Scientist: The target is the HicB-like antitoxin of toxin-antitoxin system domain-containing protein from Thalassoglobus.

Target sequence: MQDLPIHSDDQSVPVYDCHVLIGKLDDGTLTGIVSNLPEITATASSERDLLRKISTDFKTRIVKYAEANEEIPWQEKQKPGPGQQQRWIPVHL

Starting minibinder: SEEFYPFYGLLPKELLELAKKAKGEEKEKLIKYLRFIANAKQKNPDFIYYKKTAKKGLKILGA

This is the structural model for those sequences.
Amino acid sequence: MQDLPIHSDDQSVPVYDCHVLIGKLDDGTLTGIVSNLPEITATASSERDLLRKISTDFKTRIVKYAEANEEIPWQEKQKPGPGQQQRWIPVHL
Amino acid sequence: SEEFYPFYGLLPKELLELAKKAKGEEKEKLIKYLRFIANAKQKNPDFIYYKKTAKKGLKILGA
């Protein structure tokens, strides 16, 4: 039987919390870091592109840890600092 | 999951405004996204607020 405690018919779907902090460089370039998995960072010229890059990298990295049978090195989420915005992306495999 | 890209990072207010005006294919995708959030297995207090928003959005959409 499945290792997960949920059933596809009547239980919650496992979802990973991708918490993104967004900053802006002097030239207007956006920077992003996943505060609960800070190895994931990106830059882009628009927020939509930034979030696309980050969500793709986040999913890929989660799969990589799973395939390697490694624990995901979660960090405690950080609050946005001065000039930062925060976004949440619900990611499933 | 790529079908959800247009909705990633939208704030609760933005999601509800979109729910009020979404039509056709966008409406169908938004319903899927909001159901995904509403059923998500996540206890984070910040995410609970998104789950409440998702349920409200689904009611607006008639789903």

All structures and outcomes here are computed predictions, untested by experiment.

What does p.Phe4Gly do in the binder's first helix?

Colleague: Phe4 has no lasting contact with the target, yet computed binding goes down, and no reliable pose emerges. Contacts don't explain this; flexible glycine may destabilize the helix.

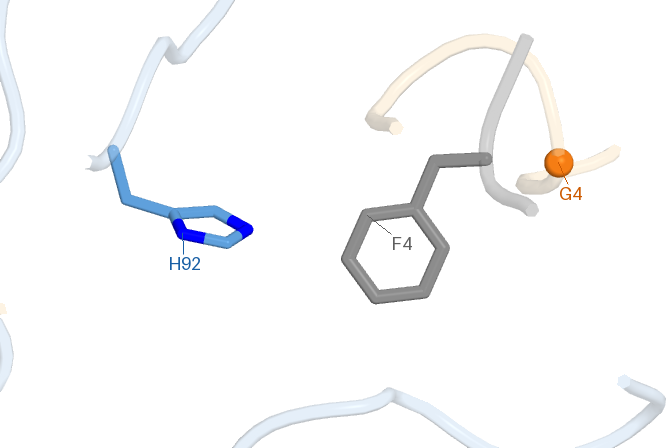
Close-up of p.Phe4Gly with target His92, showing the old side chain in gray, the new in orange and the target in blue. The close-ups each come from a single predicted structure, whose polar contacts are dashed; only those that persist from model to model count as bonds in the text.

Scientist: And p.Tyr5Gln next door?

Colleague: Tyr5 lies against target Arg48 and Arg52 and hydrogen-bonds with Arg48. The design scores level with the start, which remains our reference, the best design so far. Its pose is too uncertain to say what glutamine touches.

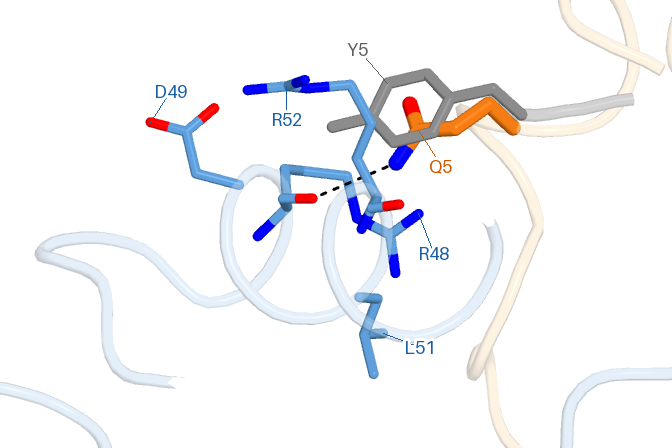
The p.Tyr5Gln site with target Arg48, Asp49, Leu51 and Arg52.

Scientist: What about combining p.Phe36Arg, p.Ala40Met and p.Tyr50Phe?

Colleague: On the target, Phe36 touches Val15, Pro90 and His92, Ala40 meets Val15, and Tyr50 meets Trp88. The combination is disfavored by the calculation and has no dependable pose. Charged arginine may suit that largely nonpolar patch poorly, but its effect isn't isolated.

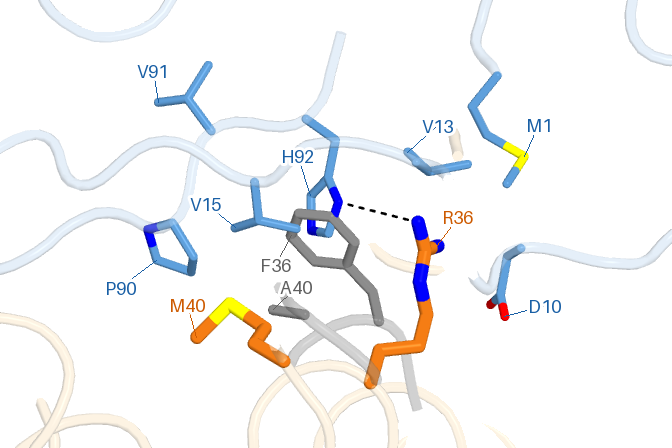
Substitutions p.Phe36Arg and p.Ala40Met, with target residues including Val15, Pro90 and His92.

Scientist: How do p.Tyr33Leu, p.Asn39Lys and p.Lys41Gln fare?

Colleague: Tyr33 rests on target Pro90, while Asn39 and Lys41 contact target Ser12 and form backbone hydrogen bonds with Val13. This design comes out behind in the prediction. With its placement unresolved, the cause stays open.

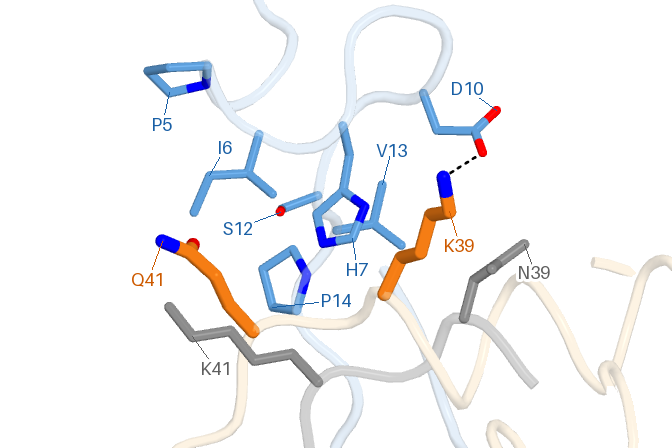
Substitutions p.Lys41Gln and p.Asn39Lys, with target residues including Ser12, Val13 and Pro14.

Scientist: Suppose we take p.Tyr5Phe, p.Lys43Val and p.Tyr50His.

Colleague: Tyr5 sits against the target's Arg48 and Arg52, and Tyr50 against its Trp88; Lys43, in a loop, has no regular partner. Computed binding goes up, making this the reference. Phe5 and His50 keep that packing, and Val43 stays unengaged. Binder Gly9 gains a backbone hydrogen bond with target Trp88, which binder Leu11 and Pro12 now touch. Hydrogen bonds from position 5 to the backbone of target Arg48, and from binder Asn44 to target Asp17, disappear. The closer fit around Trp88 may outweigh those losses, though no single substitution can take credit.

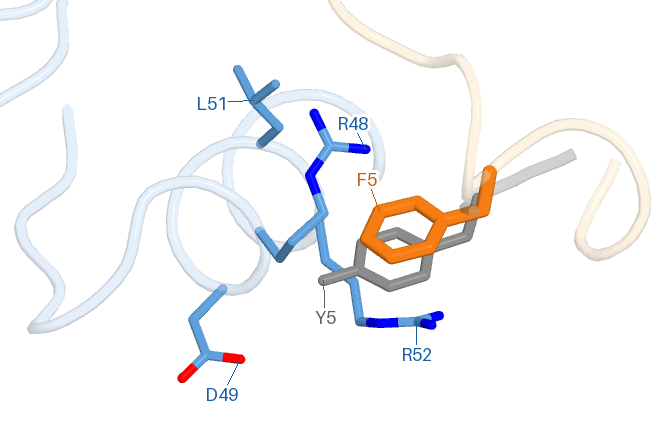
The p.Tyr5Phe site with target Arg48, Asp49, Leu51 and Arg52.

Scientist: From there, what happens with p.Tyr8Phe, p.Tyr33Gly and p.Asp46Lys?

Colleague: Tyr8 contacts target Arg48, Ser55 and Ile89, Tyr33 covers target Pro90, and Asp46 forms a salt bridge with target Lys77. The design scores far below the reference, without a trustworthy pose. Lysine could repel Lys77, and glycine could weaken the binder's third helix.

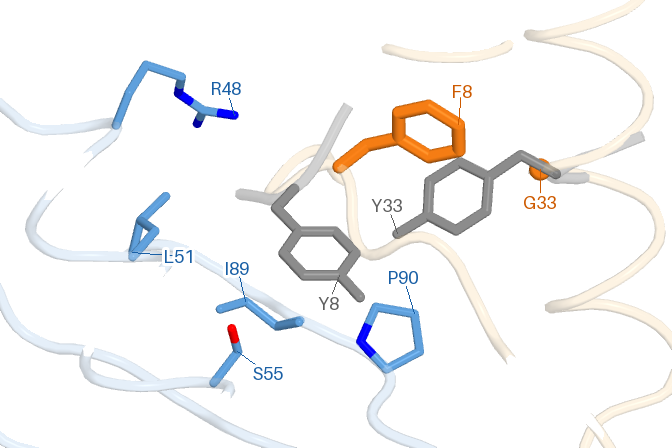
Substitutions p.Tyr8Phe and p.Tyr33Gly laid onto the earlier pose, with target residues including Ser55, Ile89 and Pro90.

Scientist: And p.His50Tyr alone, restoring the original residue?

Colleague: His50, in the fourth helix, leans on target Trp88. The reversal is predicted to improve binding greatly and becomes the reference, retaining Phe5 and Val43. Tyrosine keeps the Trp88 contact and adds a hydrogen bond to target Lys77, probably through its longer reach. The earlier gain therefore seems to come despite histidine.

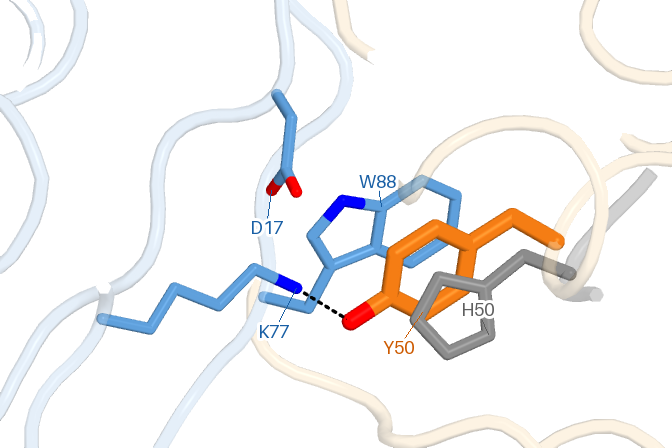
The p.His50Tyr site with target Asp17, Lys77 and Trp88.

Scientist: What does p.Tyr8Asp do?

Colleague: This loop tyrosine lies against target Ser55 and Ile89, its backbone hydrogen-bonded to Arg48. Computed binding goes down sharply. Aspartate keeps only the Ile89 contact, suggesting that a short, charged side chain cannot replace the ring.

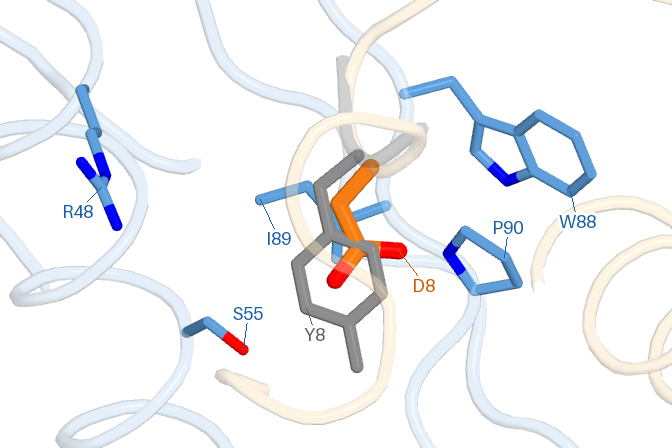
The p.Tyr8Asp site, with target residues including Arg48, Ser55 and Ile89.

Scientist: How about p.Phe5Gln, p.Leu15Met and p.Gln42Ala?

Colleague: Phe5 contacts the two target arginines, Leu15 in the second helix touches target Trp88, and loop residue Gln42 has no stable partner. The set comes out far behind in the prediction. Met15 still reaches Trp88, but Gln5 only grazes Arg52, and binder Tyr8 loses target Arg48 and Ser55. New contacts from binder Lys41 and Asn44 don't compensate. Losing the ring may loosen this end of the interface, although glutamine makes little difference in the starting design.

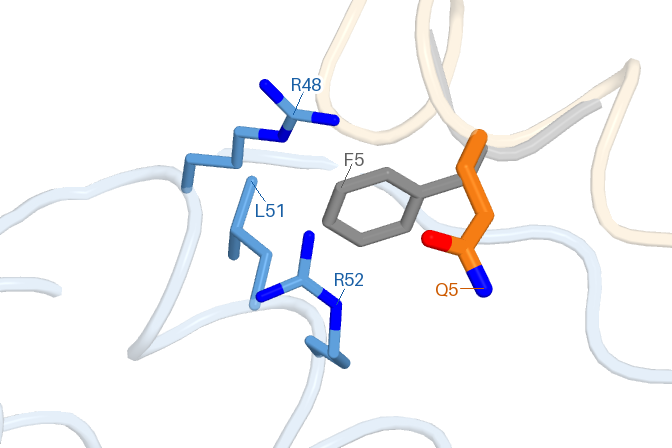
The p.Phe5Gln site with target Arg48, Leu51 and Arg52.

Scientist: And p.Phe5Gln with p.Phe47Val and p.Ile48Ala?

Colleague: Phe5 again starts against the arginines. In the fourth helix, Phe47 touches target Val15, Trp88 and Pro90, while Ile48 makes no consistent contact. This set is strongly disfavored by the calculation. Val47 only brushes target Val15, Tyr16 and Asp17, though binder Val43 and Tyr50 gain contacts. Gln5 and Tyr8 show the same losses as before, which casts suspicion on the shared substitution.

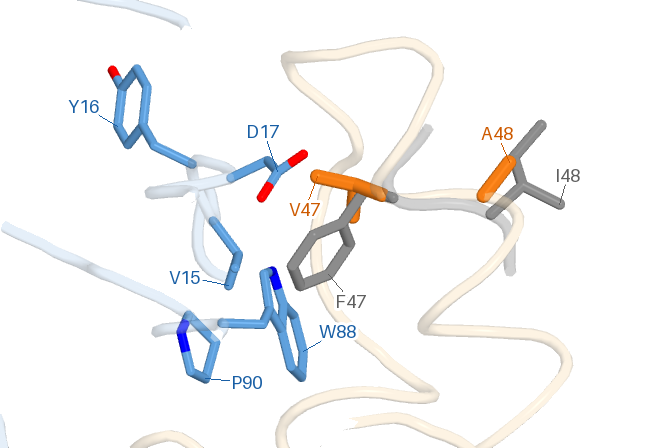
Substitutions p.Phe47Val and p.Ile48Ala, with target residues including Val15, Trp88 and Pro90.

Scientist: What comes of p.Gly9Pro?

Colleague: Gly9, in a loop, pairs its backbone with that of target Trp88. Proline is predicted to impair binding severely, and no clear pose results. It lacks an amide hydrogen and restricts backbone angles, either of which could spoil pairing with the target strand.

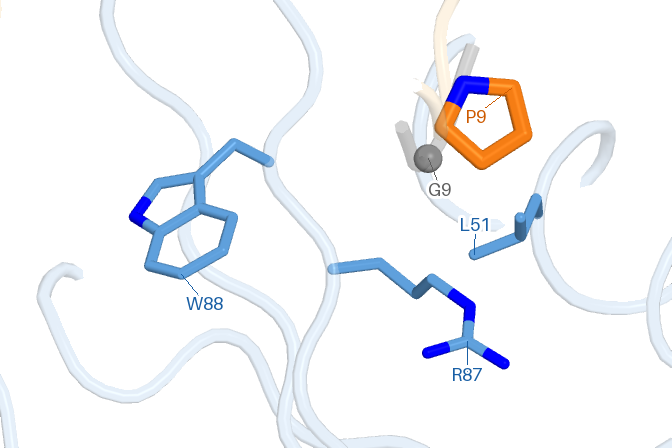
The p.Gly9Pro site with target Leu51, Arg87 and Trp88.

Scientist: What about p.Tyr8Phe by itself?

Colleague: That removes just the hydroxyl from the residue contacting target Arg48, Ser55 and Ile89. The design scores below the reference. Phe8 keeps those contacts and adds target Pro90, so they don't explain the drop. Perhaps the hydroxyl suits the partly polar surroundings.

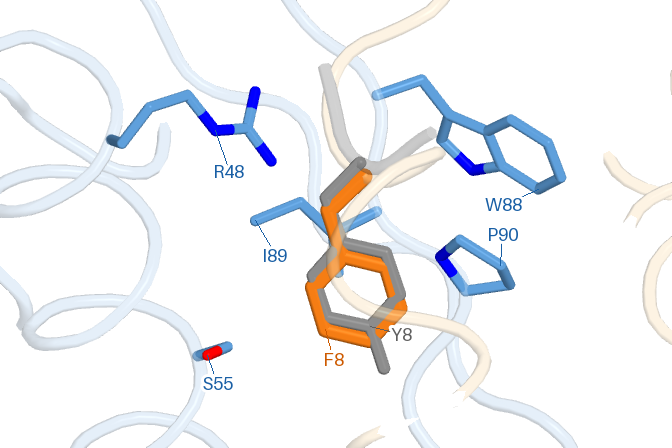
The p.Tyr8Phe site, with target residues including Ser55, Ile89 and Pro90.

Scientist: And p.Ile37Ala, p.Asn44Phe and p.Asp46Val together?

Colleague: Ile37 touches the target's Trp88 and Pro90, Asn44 hydrogen-bonds to its Asp17 backbone, and Asp46 pairs with its Lys77. Computed binding goes down steeply, leaving the pose uncertain. Reduced nonpolar packing and the loss of two polar partners could all contribute.

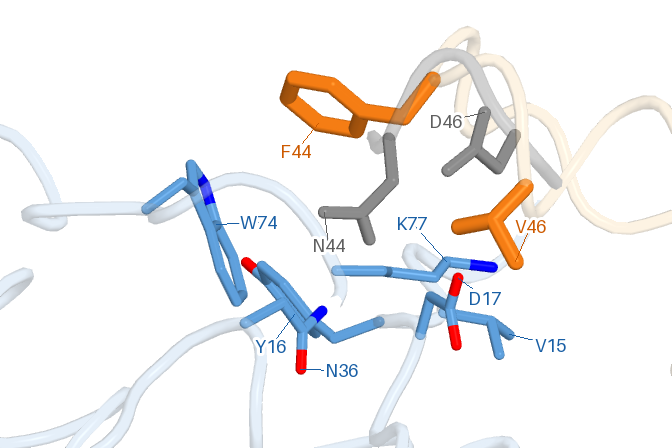
Substitutions p.Asn44Phe and p.Asp46Val laid onto the earlier pose, with target residues including Asp17, Trp74 and Lys77.

Scientist: How do p.Leu15Met, p.Phe47Val and p.Thr53Ala fare?

Colleague: Leu15 and Phe47 both touch target Trp88, with Phe47 also reaching Val15 and Pro90; Thr53, in the fourth helix, has no persistent contact. The design comes out far ahead in the prediction and becomes the reference. Met15 stays on Trp88, and Val47 sits against target Val15 and Asp17. Binder Tyr8, Val43 and Asn44 gain target Pro90, Val15 and Trp74, respectively. The smaller valine may let the neighboring loop settle closer, but no substitution is isolated. Met15 and Val47 each appear earlier in a losing design with Gln5, so a poor combination needn't condemn all its members.

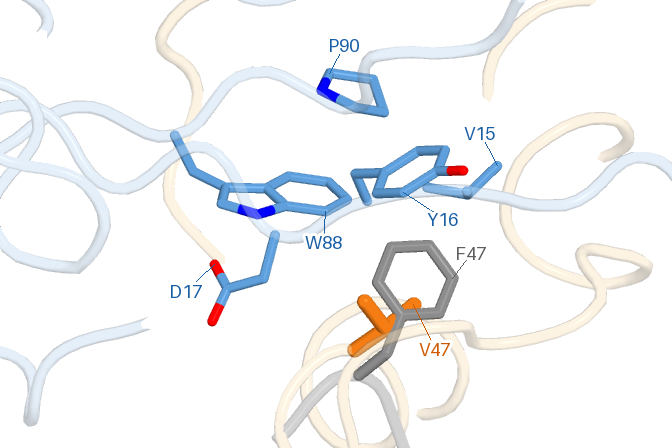
The p.Phe47Val site, with target residues including Val15, Asp17 and Trp88.

Scientist: What does p.Leu10Ser do on that background?

Colleague: Leu10, in a loop, only skims target Trp88. Serine scores far below the reference while making similarly faint contact. The interface offers no explanation; leucine may support the loop's own shape.

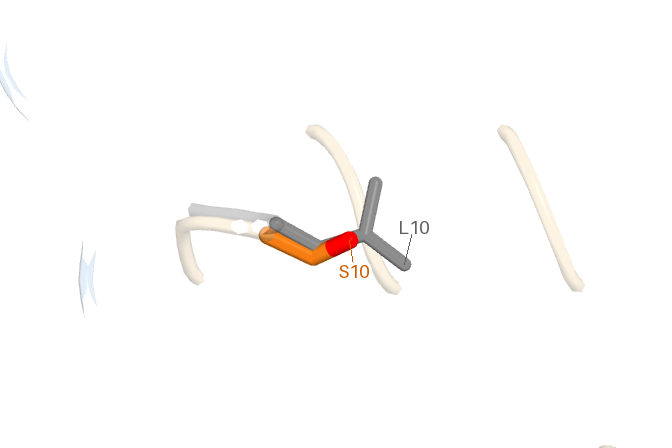
Close-up of p.Leu10Ser, with no target residue near enough to draw.

Scientist: And p.Phe5Tyr, p.Val43Lys and p.Asn44Tyr?

Colleague: Phe5 holds the target's arginines, Val43 now lies along its Pro14, Val15 and Tyr16 with a backbone bond to Val15, and Asn44 contacts its Asp17 and Trp74. The combination is predicted to impair binding greatly. The binder adopts another pose: Tyr5 moves to target Lys59, Lys43 disengages, and Tyr44 meets target Asp17, His19, Lys77 and Trp88. Both Tyr5 and Lys43 occur in the start, so bulky Tyr44 may drive the shift, but that is unproven.

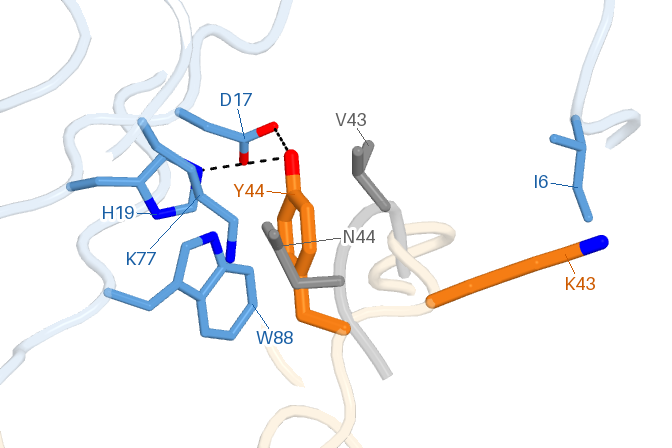
Substitutions p.Asn44Tyr and p.Val43Lys, with the old binder laid onto the new pose and target residues including Asp17, His19 and Lys77.

Scientist: Which design is best overall?

Colleague: The one carrying p.Tyr5Phe, p.Leu15Met, p.Lys43Val, p.Phe47Val and p.Thr53Ala, whose computed binding is far above the start's.

Its sequence: SEEFFPFYGLLPKEMLELAKKAKGEEKEKLIKYLRFIANAKQVNPDVIYYKKAAKKGLKILGA

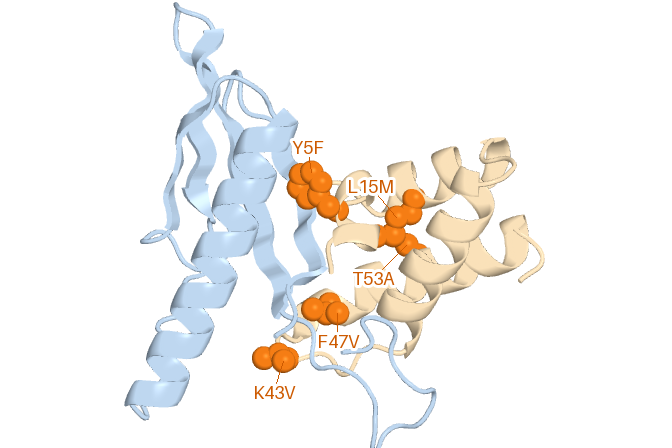
The final complex, with the target pale blue, the binder pale orange and side chains that differ from the start as orange spheres.

Scientist: So what does this target want from a binder?

Colleague: The predictions favor aromatic rings at binder positions 5 and 8: phenylalanine against target Arg48 and Arg52, and tyrosine against target Ser55 and Ile89. They favor nonpolar or aromatic cover for target Val15, Trp88 and Pro90, supplied by binder Met15, Tyr33, Phe36, Ile37, Val47 and Tyr50. The preferred design also pairs backbones, Gly9 with target Trp88 and Lys41 and Val43 with target Val15, while small polar Asn44 and acidic Asp46 meet target Asp17 and Lys77.

The clearest things to avoid are glycine at binder position 4, aspartate or, less severely, phenylalanine at 8, proline at 9 and serine at 10. Glutamine replacing Phe5, bulky rings at 44 and loss of the acid at 46 also look unfavorable, though only on the evidence of combined substitutions.